Engineer: The target is an anti-sigma factor antagonist from Pseudomonadota: MNIDVDRRDEAIVATVQAPRLDAAQASAFRTALLDVVKDGPTARLVLDLQAVKMIDSSGLGVLVSVLKSMGGRGSIAIAGASAAVQGVFKLTRLDRVFPLHDSVAAALAA

The starting nanobody, numbered sequentially along its chain: QVQLQESGGGLVQAGGSLRLSCAASGSVTNIKIAGWYRQAPGKQREFVAISVGDDTLEAGSVKGRFTISRDNAKNTVYLQMNSLEPEDTAVYYCNVVWRMQSYWGQGTQVTVSA

Backbone model:
């Protein structure tokens, strides 16, 4: 899975370049995100989902498991998600766990 | 559609334990997304725990004390609450997401006395 990583002083910005985060992509998505956060259990991850058209329970499960692997000192914020993808986070109440922002810039300023 | 019935709430002394159950009935099978939320008087409803497939997460305030689980053979979601504190006093609500709709139970009262 293609994830573009930009490591900054205050956060890691990961841009997901896949249109779907579903069961077919879940294993690759999990492996890629675990690799992104492996160096710092206290990492602040900003996950840019602007290219993502769709996420289901498999994709959400990946986010939950990666956050759990960060040991309570890390965080994951969501940036640039479409209204449809934001709706999935809100429907599942995972917007209370993964803050949603309109852009990477907004997520970094929070 | 989907109907949720919570049970297992009640009055317990600090340090005690309770197990909440949420039985789902109707057309629901193979629950993948379920959670527990609570609301204390005068406060907003807050996240307690969520189960997404085989992955679970508990809120920081209850981590290590509360555990969410599911038994899909019984269409039931559980919350095991250990080492209860008076600030855990709230109405606890079960949530199930099924076929892109969110369902809530009516809630069960948990009261933790000093």

Analyst: All structures and binding effects here are computed estimates, and none has been tested experimentally.

Engineer: Is the V52D+L57V+V97Y mutant predicted to strengthen or weaken binding?

Analyst: Predicted to weaken it greatly, leaving no reliable bound model. The binder's V52 in CDR2 sits against target S57, L60, G61 and V64, and its V97 in CDR3 against target L91 and T92. Burying a charge at 52 or crowding 97 could each be costly, but the effects can't be separated.

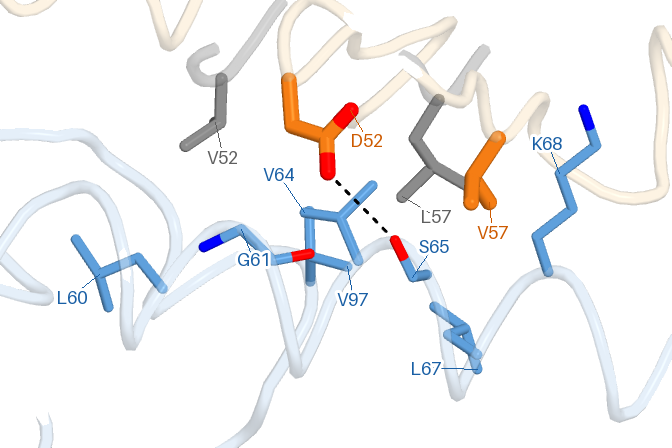
V52D and L57V near target L60, G61, V64 and L67, with old side chains gray, new ones orange and target residues blue. These views use one predicted model apiece and draw its polar contacts as dashes; the discussion ignores those that don't recur across predictions.

Engineer: Would the binder be predicted to bind better or worse after I33L+T56I+S102H?

Analyst: Much worse, apparently, with no trustworthy placement. Binder I33 in CDR1 rests on target S57 and T92, and binder T56 hydrogen-bonds to target K68. Isoleucine removes the hydroxyl at 56, while leucine changes the branching at 33; either might contribute.

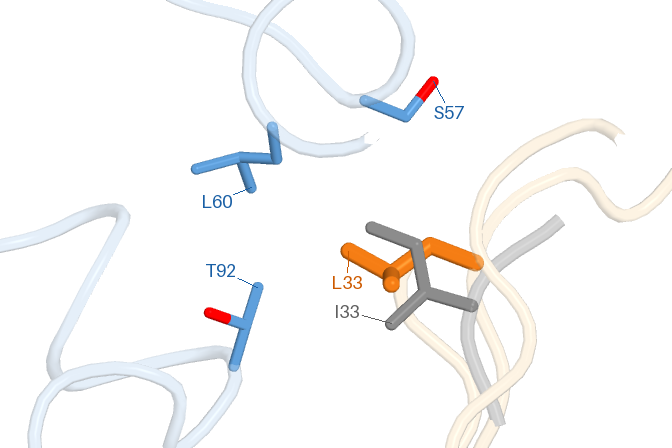
I33L beside target S57, L60 and T92.

Engineer: Is predicted binding worse or better with V52Q+V97S+M100V+S102F?

Analyst: Far worse, and the complex becomes uncertain. Two nonpolar binder contacts, V52 and V97, turn polar, and M100, which leans on target L91, shortens. Lost hydrophobic packing is a plausible shared cause.

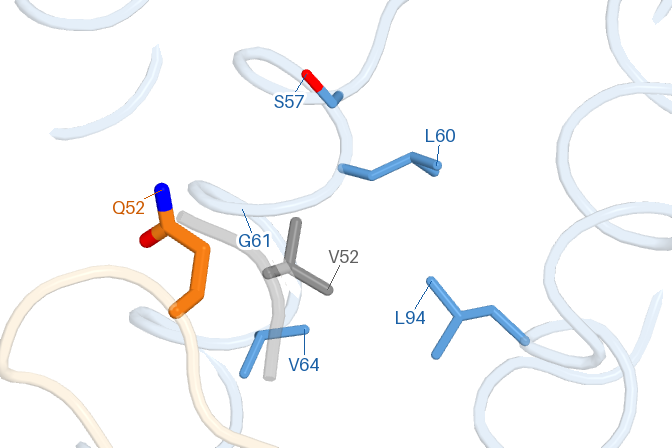
V52Q among target S57, L60, G61, V64 and L94.

Engineer: Up, down, or flat: predicted binding after L57W?

Analyst: Sharply down, without a dependable pose. The binder's L57 only grazes target V64, L67 and V97. Even so, the space there may be too limited for tryptophan's double ring.

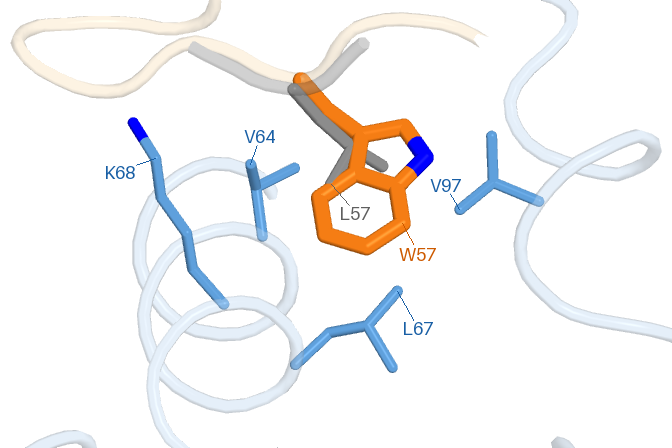
L57W near target V64, L67, K68 and V97.

Engineer: Is I50S predicted to strengthen or weaken binding?

Analyst: Predicted to weaken it severely; no convincing complex remains. Binder I50 in CDR2 lies against target L94. A small, polar serine probably leaves that leucine uncovered.

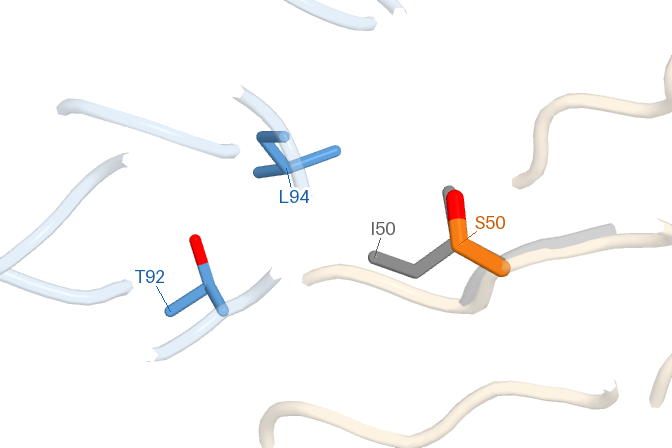
I50S next to target T92 and L94.

Engineer: Would the binder be expected to bind better or worse after K32R?

Analyst: Neither, it should be similar, so the starting design remains the reference. Binder K32 in CDR1 brushes target S57, and arginine hydrogen-bonds to it. An exposed bond like this may gain little over bonding to water.

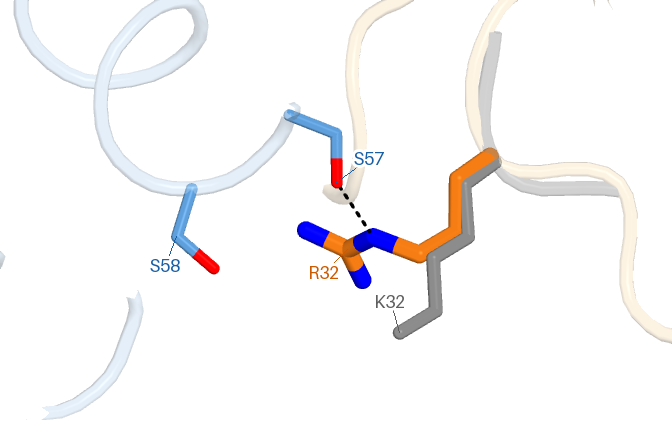
K32R near target S57 and S58.

Engineer: Is predicted binding worse or better with G53L?

Analyst: Better, and this becomes the reference. The binder's glycine in CDR2 has no lasting contact, whereas leucine reaches target S57 and S58, likely covering unused helix surface. Binder R45 also gains a backbone hydrogen bond to target R96.

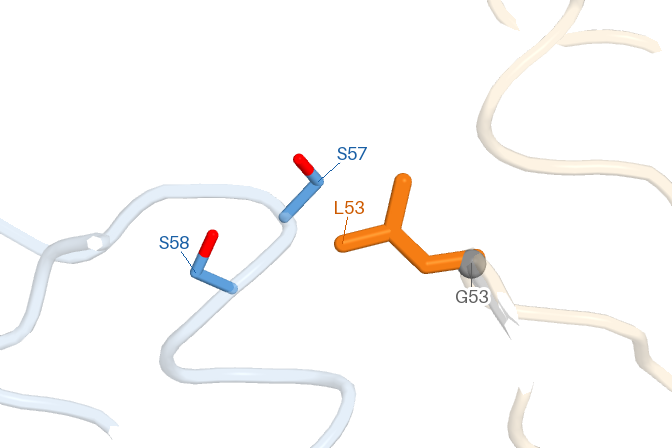
G53L beside target S57 and S58.

Engineer: Up, down, or flat: modeled binding after D55S+M100Q+S102Q?

Analyst: Up, and all three carry forward. Binder S55 gives up aspartate's salt bridge to target R30 but hydrogen-bonds to the backbone of G61, keeping its fit against G61, V64 and S65. Binder Q100 stays on target L91. Binder Q102, longer than serine, hydrogen-bonds to the target backbone at K90 and L91. The binder's E58 gains a salt bridge to target K68, while its R45 bond disappears. The new backbone bonds may explain the gain, though no substitution is isolated.

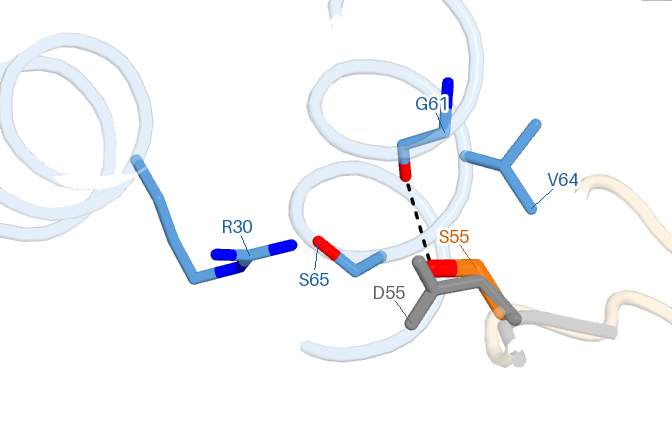
D55S near target R30, G61, V64 and S65.

Engineer: Is L53G+S55D+Q100M+Q101R predicted to strengthen or weaken binding?

Analyst: Predicted to weaken it greatly. Binder position 53 loses target S57 and S58, position 55 trades its G61 bond for the R30 salt bridge, and Q102 loses its bond to target K90. Binder 101 only skims target L91 either way. The restored salt bridge apparently can't offset the losses.

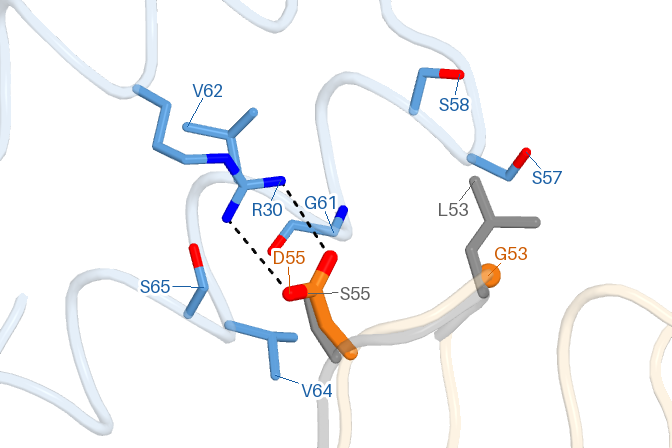
S55D and L53G near target R30, S57, S58, G61 and S65.

Engineer: Would the binder be predicted to bind better or worse after R99G?

Analyst: Neither, it should be about the same, and the reference keeps R99. This CDR3 position makes no persistent target contact as arginine or glycine, so there is presumably little to lose.

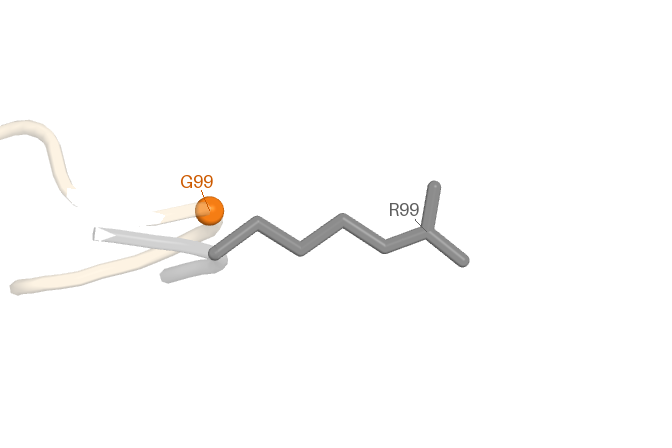
R99G, with no target residue close enough to be drawn.

Engineer: Is predicted binding worse or better with T56R+L57V+E58N?

Analyst: Worse. All three binder positions face target K68. Arginine drops threonine's hydrogen bonds and brings a like charge nearby, and asparagine loses glutamate's salt bridge. Binder V57 still touches target L67 and K68 and adds V64, so a poorer match to the lysine is the likelier explanation.

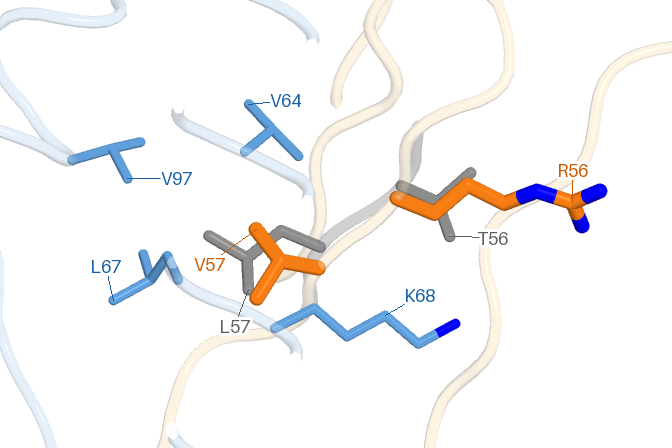
L57V and T56R near target V64, L67, K68 and V97.

Engineer: Up, down, or flat: predicted binding after T56W+N95L+W98Y+Q101R?

Analyst: Up, giving a new reference. Binder W56 replaces hydrogen bonds to target K68 with packing, and an aromatic ring suits lysine's long chain and charge. Binder L95 in CDR3 settles against target R93, which asparagine hardly reached, and framework Y37 gains a hydrogen bond to that arginine's backbone. Binder Y98 and R101 make little or no contact. Positions 56 and 95 look most relevant, but the credit belongs to the set.

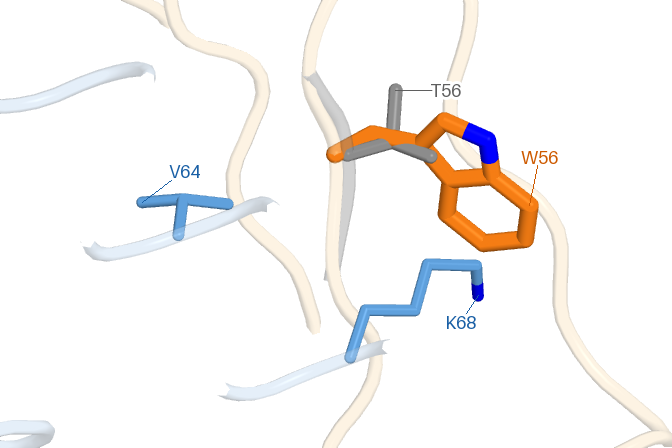
T56W beside target V64 and K68.

Engineer: Is I33Y+V52N+L53S+L95D predicted to strengthen or weaken binding?

Analyst: Predicted to weaken it drastically, with no credible docked arrangement. Binder 52 and 53 turn polar against the target helix around S57, 33 grows bulky against target T92, and 95 swaps leucine for a charge near target R93. Any attraction to that arginine seems insufficient.

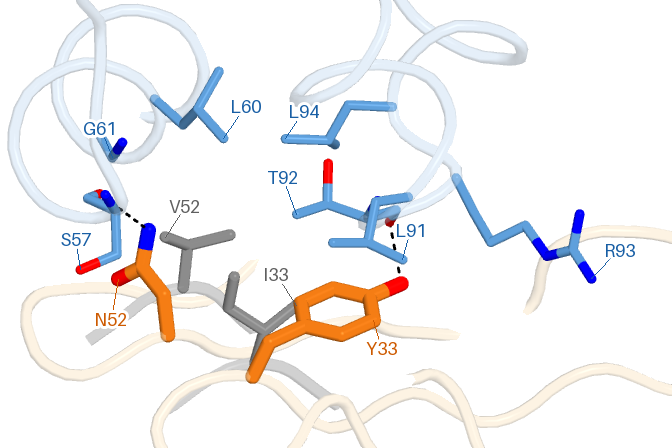
V52N and I33Y near target S57, L60, G61, T92 and L94.

Engineer: Would the binder be expected to bind better or worse after L53G+S55N+L95P+Q100V?

Analyst: Much worse, apparently, and its position is unresolved. The binder loses the leucines that meet target S57, S58 and R93, and the serine bonded to target G61. Proline at 95 could also distort the strand leading into CDR3.

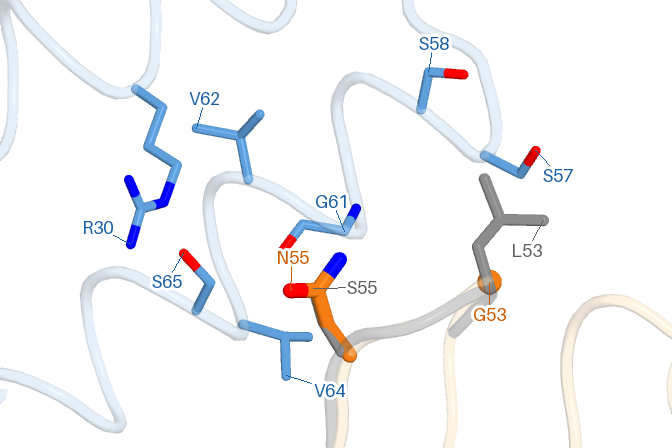
S55N and L53G near target S57, S58, G61, V64 and S65.

Engineer: Is predicted binding worse or better with K32H+I50H+L57D?

Analyst: Far worse, with no reliable complex. Binder K32 is peripheral, but I50 covers target L94, and L57 now lies on target L67 and K68. Histidine and aspartate probably suit those leucines poorly.

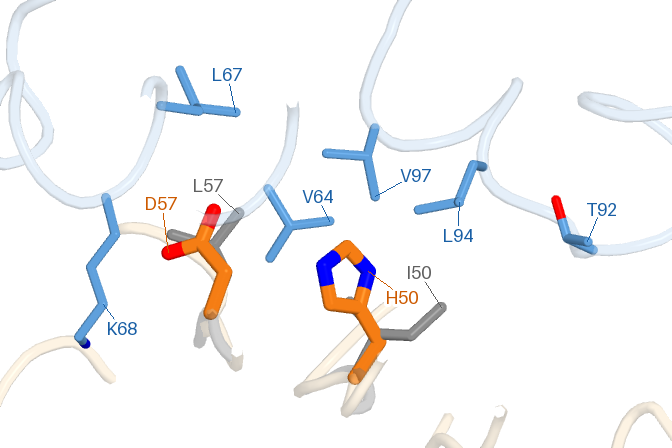
I50H and L57D, laid onto the earlier design's pose, near target L67, K68 and L94.

Engineer: Up, down, or flat: computed binding after L53H?

Analyst: Down. The binder's histidine keeps contact with target S57 and S58 and even hydrogen-bonds to both. However, binder Y37 and Q102 lose their bonds to the target backbone at R93 and K90. The ring may shift the binder enough to cost more than it gains.

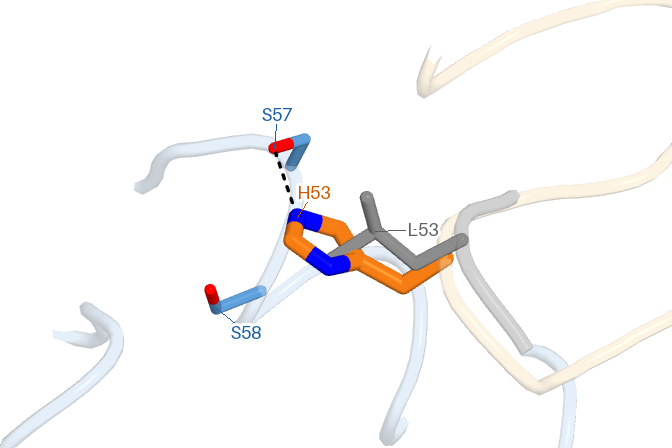
L53H beside target S57 and S58.

Engineer: Is I33L+L53K+S55W+L57R predicted to strengthen or weaken binding?

Analyst: Predicted to weaken it greatly, with no clear bound pose. Tryptophan may not fit where binder S55 nestles against target G61, V64 and S65. Two packed binder leucines also become positive, one beside target K68, so several causes are possible.

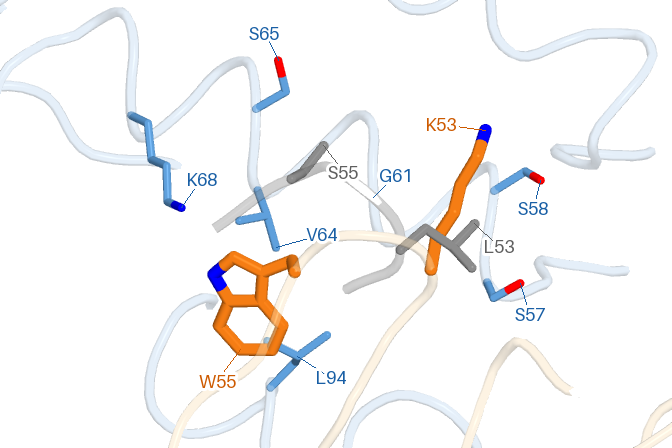
S55W and L53K near target S57, S58, G61, V64 and S65.

Engineer: Would the binder be predicted to bind better or worse after Q100G?

Analyst: Neither, it should be similar, and Q100 stays. Glycine gives up most of the contact with target L91, but binder V97 and Q102 also cover that leucine, which may make this side chain dispensable.

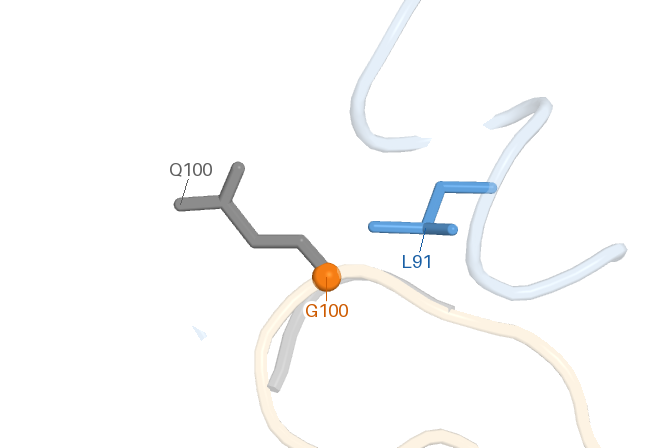
Q100G next to target L91.

Engineer: Is predicted binding worse or better with W56F+L57Y+L95P?

Analyst: Much worse. The binder's smaller F56 only grazes target V64 and K68, and P95 loses target R93. Binder Y57 keeps target L67 and K68 and adds target V97, so the losses at 56 and 95, or strain from proline, are the likelier causes.

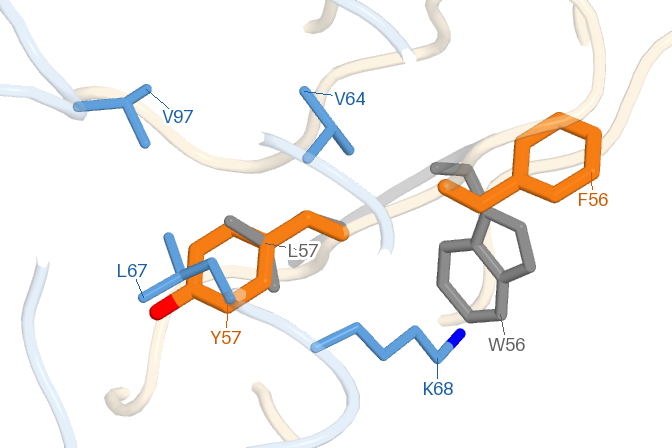
L57Y and W56F near target V64, L67, K68 and V97.

Engineer: Which design comes out best overall?

Analyst: The reference carrying G53L+D55S+T56W+N95L+W98Y+M100Q+Q101R+S102Q. It has a confidently modeled interface and is predicted to bind far better than the start: QVQLQESGGGLVQAGGSLRLSCAASGSVTNIKIAGWYRQAPGKQREFVAISVLDSWLEAGSVKGRFTISRDNAKNTVYLQMNSLEPEDTAVYYCLVVYRQRQYWGQGTQVTVSA

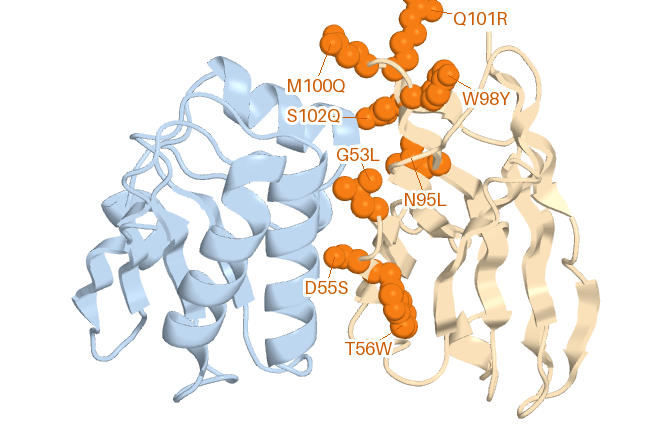
The whole final complex, with the target pale blue, the binder pale orange and side chains that differ from the start as orange spheres.

Engineer: What does this target want from a binder?

Analyst: The predictions favor nonpolar packing on two neighboring patches, supported by hydrogen bonds to the target's backbone. On the target helix from S57 to K68, they favor compact hydrophobic side chains at binder 52, 53 and 57 and a small serine at 55, with W56 and E58 flanking target K68.

On the target stretch from K90 to V97, they favor binder I50 on L94, binder I33 on T92, binder V97 on L91 and T92, and binder L95 on R93. Binder Y37 and Q102 supply backbone bonds, while framework F47 and W104 add packing. Binder 32, 99 and 100 tolerate the single substitutions tried there.

The predictions disfavor serine at binder 50, histidine at 53 and tryptophan at 57. With less certainty, since these come only in combinations, they also disfavor polar residues at binder 52, proline at 95 and positive charge facing target K68.